# Designing a minibinder against the fimbrin CH domain

The target is the calponin-homology (CH) domain of fimbrin from *Dictyostelium discoideum*.

Target sequence: DEEKVAYIDWINNCLAKDVDLKSRLPIPEDGDKFFAACNDGLLLCKLINDAVPDTIDERVLNKKNLNAFRINENQVLCINSAKAIGCNVVNIGAGDLVEGRAHLIMGLTWQIIKIGL

Starting binder sequence: IDFSDEIFEEEVRRLDDEEWRETIIQIIRYIIRVIRKLRDGNGKNERQLRLVLRILIRELIIALRVRQ

Here is the predicted structure of the unmutated complex.
Amino acid sequence: DEEKVAYIDWINNCLAKDVDLKSRLPIPEDGDKFFAACNDGLLLCKLINDAVPDTIDERVLNKKNLNAFRINENQVLCINSAKAIGCNVVNIGAGDLVEGRAHLIMGLTWQIIKIGL
Amino acid sequence: IDFSDEIFEEEVRRLDDEEWRETIIQIIRYIIRVIRKLRDGNGKNERQLRLVLRILIRELIIALRVRQ
Repeated sequence: DEEKVAYIDWINNCLAKDVDLKSRLPIPEDGDKFFAACNDGLLLCKLINDAVPDTIDERVLNKKNLNAFRINENQVLCINSAKAIGCNVVNIGAGDLVEGRAHLIMGLTWQIIKIGL
Repeated sequence: IDFSDEIFEEEVRRLDDEEWRETIIQIIRYIIRVIRKLRDGNGKNERQLRLVLRILIRELIIALRVRQ
């Protein structure tokens, strides 16, 4: 899965020093670990900010004591912010990202990476 | 064909002629941008940029073949 490897490698390189992601980086390439790493919304929100600095005010991200409600807030912010920077998110909901739906996460990740080129 | 390739191919097949041309141009712009970063970067992020470049070239090939 060449695309998954490329996205993981990009993310591990770009976000290597992020303090909120220390426990999950570097993301292993095996299995569904990339998709699981996206479950709480922090990873893709940070990637959005890497692509377009200051898109998301990081003070509004839920980083500790996460429950389903706080996770959903992060994912809604992720989707709205992705749309704001030019991603096509018509078929992507917060629940899809929480559930780790591979095709939707892969597609969104690629769009964010391209925007940051 | 990789699973991501299949999804991209279906997306391209649904585009009208104008959308298709814009997609080709956009892919080429990204390819040029990556090549410039590889040339100017003194090896910085070379692995990541080469992987991205490979994906972009594959997308270009798929998009050209669909309209062919």

All structures and binding changes here are computer predictions, not measurements.

## Step 1

Binder Ser4 touches target Glu3, Leu51 meets target Ala6 and Asp9, and Leu56 rests against target Trp110. What does S4K + L51I + L56Y do?

Result: A large predicted loss. No reliable bound arrangement emerges, so the mutations cannot be judged separately.

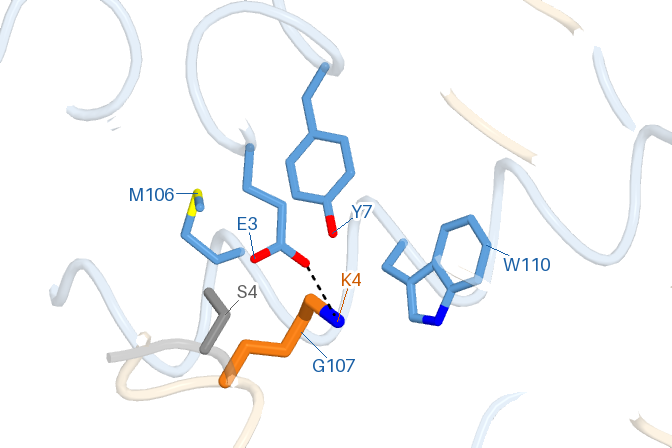
S4K near target Glu3 and Met106, with the old side chain gray, the new one orange and target residues blue. In every panel, a dashed line is a polar contact in that particular model; the text follows the consensus of the predictions, so the two can differ.

## Step 2

Binder Val34 touches target Leu117, and Arg54 forms a salt bridge with target Glu2. How does V34I + R54L fare?

Result: Predicted binding is weaker. Ile34 still reaches Leu117, but uncharged Leu54 has no lasting partner, making the lost bridge the likelier cause.

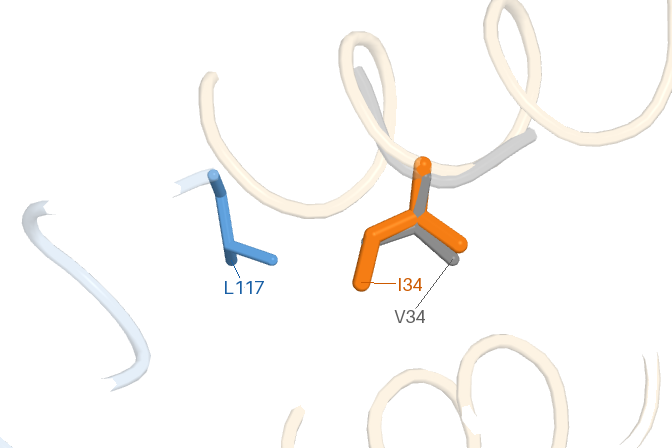
V34I beside target Leu117.

## Step 3

Binder Leu49 lies against target Trp10, Arg54 pairs with target Glu2, and Arg58 with both Glu2 and Glu3. What follows from L49M + R54N + R58Y?

Result: The predicted effect is negative. Met49 keeps Trp10, but Asn54 and Tyr58 disengage, and binder Ser4 leaves Glu3. The target's acidic patch probably needs positive partners.

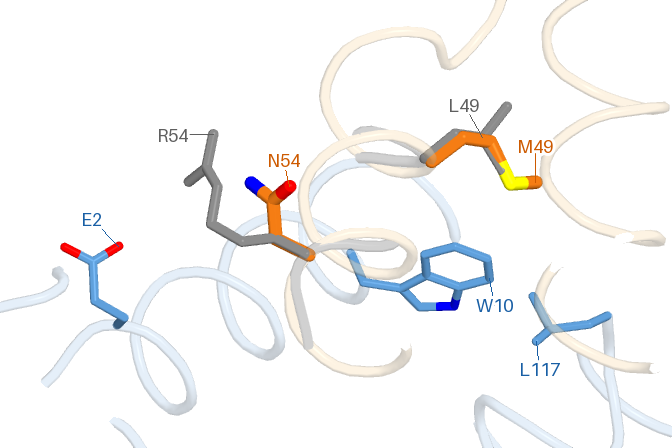
L49M and R54N with target Glu2, Trp10 and Leu117.

## Step 4

Binder Asp5 sits near the like-charged target Glu3, Arg47 bridges to target Asp9, and Leu56 touches target Trp110. What about D5N + R47I + L56Y?

Result: Predicted binding is much weaker, with no dependable placement. L56Y also appears in step 1, so a bulky ring may crowd Trp110, though neither step isolates it.

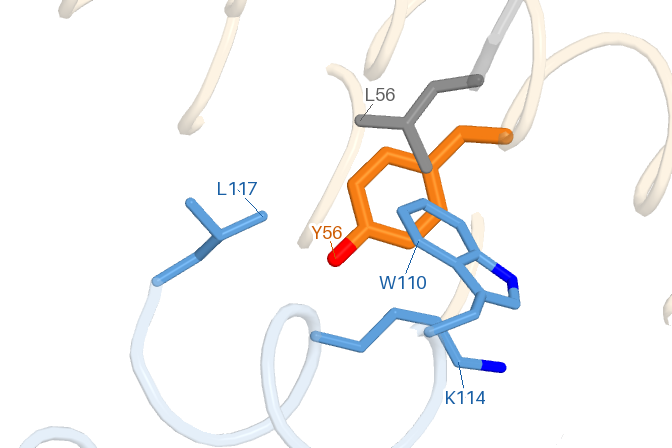
L56Y near target Trp110, Lys114 and Leu117.

## Step 5

Binder Ile7 touches target His103, while Arg58 pairs with target Glu2 and Glu3. How does I7A + R58K compare?

Result: Predicted binding is about unchanged, and the parent sequence stays. Lys58 preserves both salt bridges, suggesting that either positive side chain serves. Ala7 loses His103, apparently at little cost.

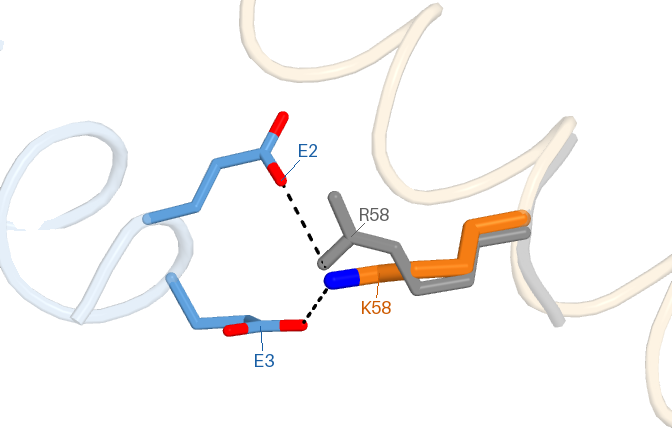
R58K with target Glu2 and Glu3.

## Step 6

Binder Gln48 hydrogen-bonds to target Asp9 and touches Trp10 and Asn13. Val34 meets target Leu117, and Leu51 meets target Ala6 and Asp9. What does V34I + Q48R + L51F do?

Result: It is predicted to impair binding greatly. The binder's position becomes uncertain; larger side chains at neighboring positions 48 and 51 may not fit together.

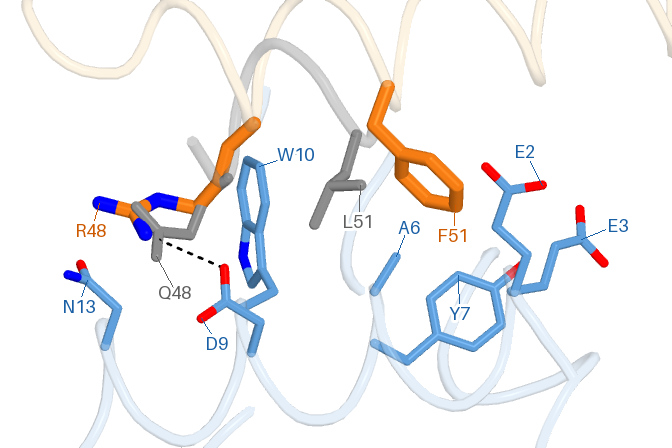
Q48R and L51F near target Ala6, Asp9, Trp10 and Asn13.

## Step 7

Binder Asp5 lies near target Glu3, Tyr30 covers target Lys114 and Leu117, and Arg33 also touches Leu117. How does D5K + Y30W + R33W fare?

Result: The predicted effect is strongly negative. No convincing complex forms, leaving crowding by two tryptophans as only a guess.

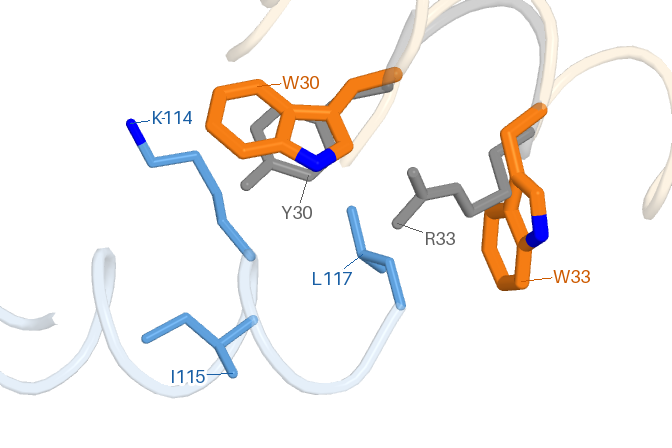
Y30W and R33W near target Lys114, Ile115 and Leu117.

## Step 8

Binder Asp2 is close to the acidic target Asp1 and Glu3, Lys37 touches target Leu117, and Gln48 engages target Asp9, Trp10 and Asn13. What comes of D2R + K37M + Q48N?

Result: A large predicted loss. Arg2 gains salt bridges to target Asp1 and Glu2, but Met37 leaves Leu117, and the shorter Asn48 loses Asn13 and the hydrogen bond to Asp9. Binder Arg47 and Leu51 fit less closely against Asp9, and Ser4 leaves Glu3. These losses seem to outweigh the new bridges.

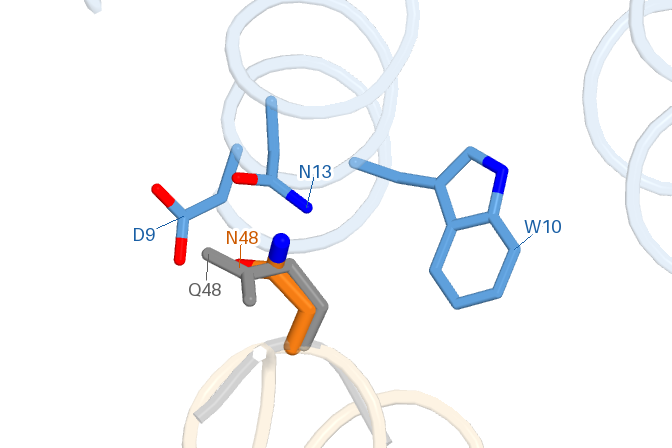
Q48N with target Asp9, Trp10 and Asn13.

## Step 9

Binder Ser4 touches target Glu3, and Asp5 puts a negative charge near that same residue. What does S4M + D5A do?

Result: Predicted binding is stronger, and this becomes the parent sequence. Met4 keeps Glu3 and reaches target Met106, while Ala5 only grazes Glu3. Added hydrophobic contact, reduced repulsion or both could be responsible.

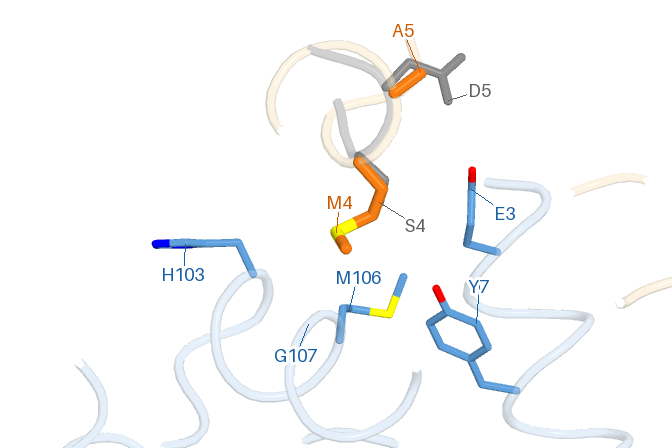
S4M and D5A near target Glu3, His103 and Met106.

## Step 10

Binder Tyr30 lies against target Lys114 and Leu117, and Arg47 pairs with target Asp9. How does Y30R + R47K compare?

Result: Predicted binding is far weaker. Lys47 keeps the bridge, and Arg30 keeps both neighbors but brings positive charge beside Lys114, a plausible penalty. Binder Glu59 gains a bridge to Lys114, while Lys37 loses Leu117.

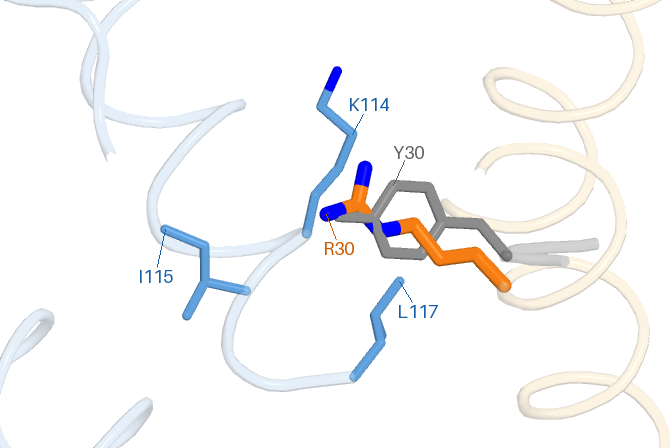
Y30R near target Lys114 and Leu117.

## Step 11

Binder Val34 touches target Leu117, and Glu59 both rests on and hydrogen-bonds to target Trp110. What follows from V34I + E59D?

Result: The pair is predicted to impair binding severely. Ile34 retains Leu117, but Asp59, one carbon shorter, hardly reaches Trp110, which suggests that length matters here. Binder Lys37 also loses Leu117, and Arg58 its bridge to target Glu2.

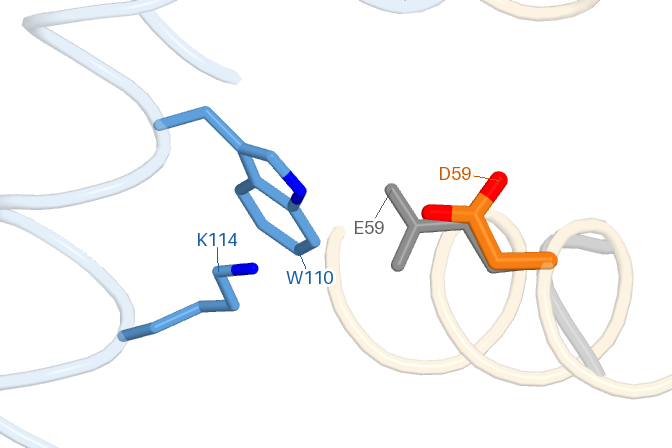
E59D near target Trp110 and Lys114.

## Step 12

Binder Tyr30 contacts target Lys114 and Leu117, and Gln48 contacts target Asp9, Trp10 and Asn13. What about Y30S + Q48H?

Result: A large predicted loss, with no trustworthy bound structure. Serine offers little surface and histidine lacks glutamine's flexibility, so either could contribute.

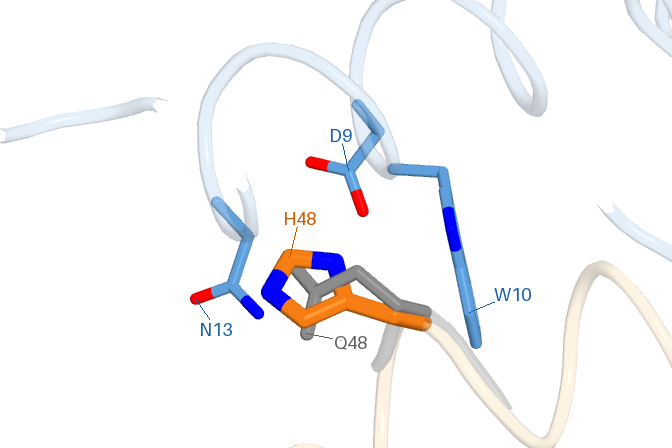
Q48H near target Asp9, Trp10 and Asn13.

## Step 13

Binder Gln48 hydrogen-bonds to target Asp9 beside Trp10 and Asn13, and Arg54 bridges to target Glu2. How does Q48N + R54E fare?

Result: The predicted effect is negative. This time Asn48 keeps all three neighbors, with a backbone hydrogen bond to Asp9 and another bond to Asn13. Binder Glu59 gains a bridge to target Lys114, and Arg47 loosens against Asp9. Glu54 cannot pair with Glu2, again implicating that lost bridge.

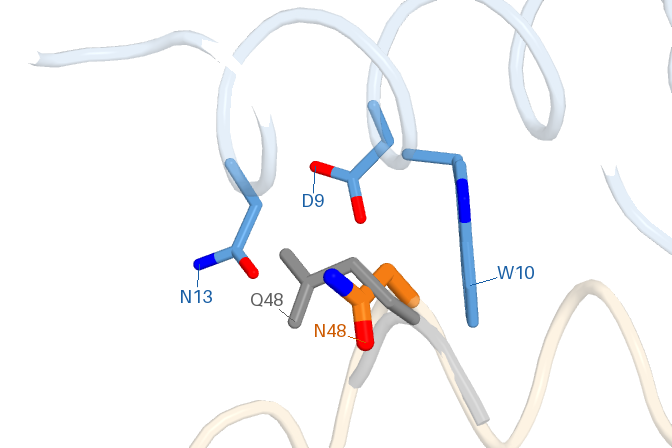
Q48N beside target Asp9, Trp10 and Asn13.

## Step 14

Binder Asp2 sits near target Asp1 and Glu3, Lys44 has no stable partner, and Val52 nestles among target Trp10, Trp110 and Leu117. What does D2T + K44G + V52I do?

Result: A predicted gain, making this the parent sequence. Thr2 replaces repulsion with a hydrogen bond to Glu3, Gly44 brushes target Asn13, and Ile52 adds target Ile113 to its hydrophobic neighbors. Binder Asn45 loses its hydrogen bond to Asn13, and Arg47 loosens but keeps its bridge to target Asp9. Better charge matching and fuller packing probably help, though their shares are unknown.

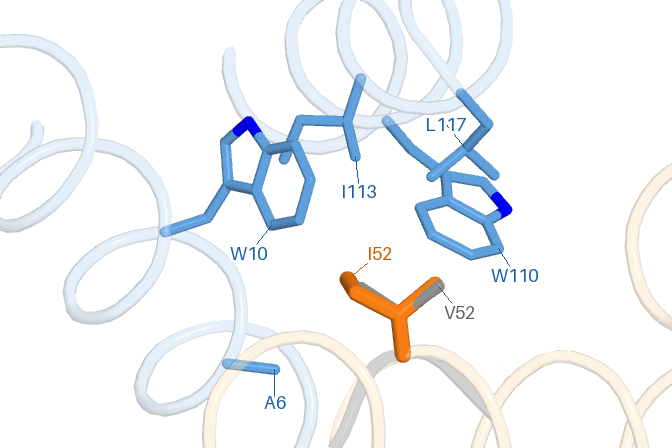
V52I among target Trp10, Trp110, Ile113 and Leu117.

## Step 15

Binder Ala5 grazes target Glu3, Gln48 hydrogen-bonds to target Asp9, and Arg58 pairs with target Glu2 and Glu3. What comes of A5K + Q48R + R58L?

Result: Predicted binding is much weaker. Lys5 scarcely meets Glu3, Arg48 shifts the hydrogen bond to target Asn13, and Leu58 loses both bridges, although binder Ile7 regains target His103. The missing polar links likely account for the loss.

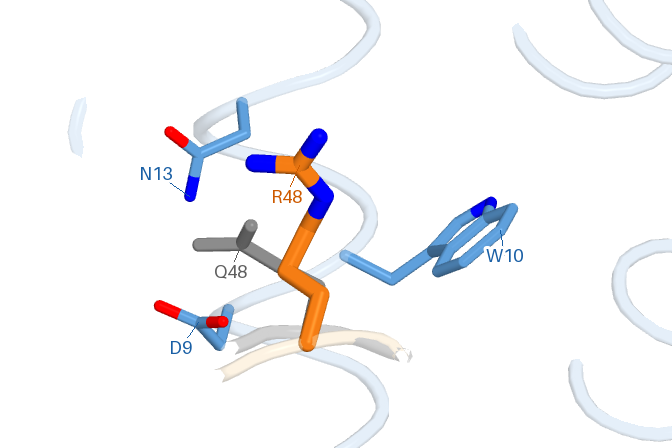
Q48R with target Asp9, Trp10 and Asn13.

## Step 16

Binder Thr2 hydrogen-bonds to target Glu3, Arg47 bridges to target Asp9, and Leu51 touches target Ala6 and Asp9. How does T2I + R47M + L51R compare?

Result: The predicted effect is roughly neutral, so the parent sequence stays. Ile2 moves to target Phe35, Ala102 and His103. Met47 barely reaches Asp9, but Arg51 takes over the bridge while keeping Ala6, which may compensate.

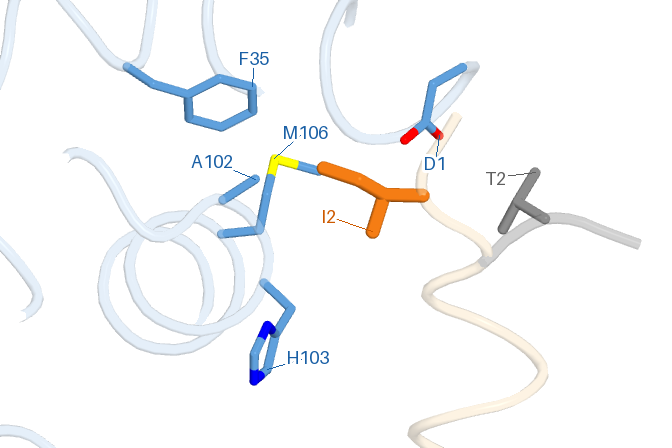
T2I near target Phe35, Ala102 and His103, with the old binder overlaid on the new pose.

## What the target wants

The best design comes from step 14 and carries D2T + S4M + D5A + K44G + V52I. Its interface is confidently modelled, and its predicted binding is stronger than the starting binder's.

Final binder sequence: ITFMAEIFEEEVRRLDDEEWRETIIQIIRYIIRVIRKLRDGNGGNERQLRLILRILIRELIIALRVRQ

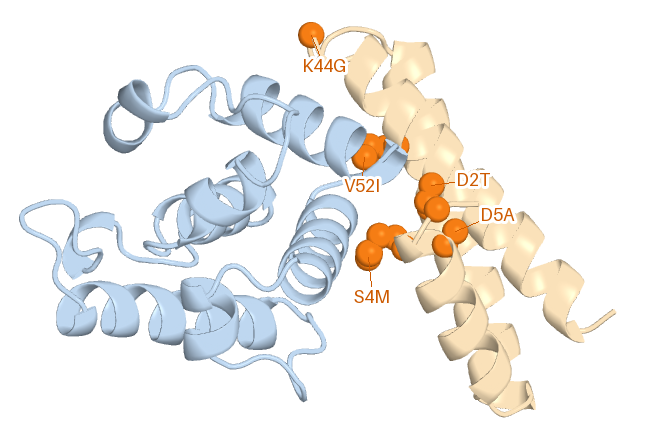
The final complex, with the target pale blue, the binder pale orange and side chains that differ from the start as orange spheres.

The predictions favor a hydrophobic center, with binder Leu49, Ile52, Ile55 and Leu56 covering the target patch of Trp10, Trp110, Ile113 and Leu117. Binder Tyr30, Val34 and Lys37 flank target Leu117, while Met4 reaches target Met106.

Around this center, they favor positive side chains at binder positions 54 and 58 for target Glu2 and Glu3, and at 47, or perhaps 51, for target Asp9. Arg54's bridge is not a steady contact in the final model, but every variant replacing it shows a predicted loss. Binder Gln48 and Glu59 supply hydrogen bonds to target Asp9 and Trp110.

The predictions argue against acidic residues at binder positions 2 and 5, tyrosine at 56, shortening Glu59, and replacing Tyr30 or Gln48. Because mutations always come in groups, each single-position preference remains an inference.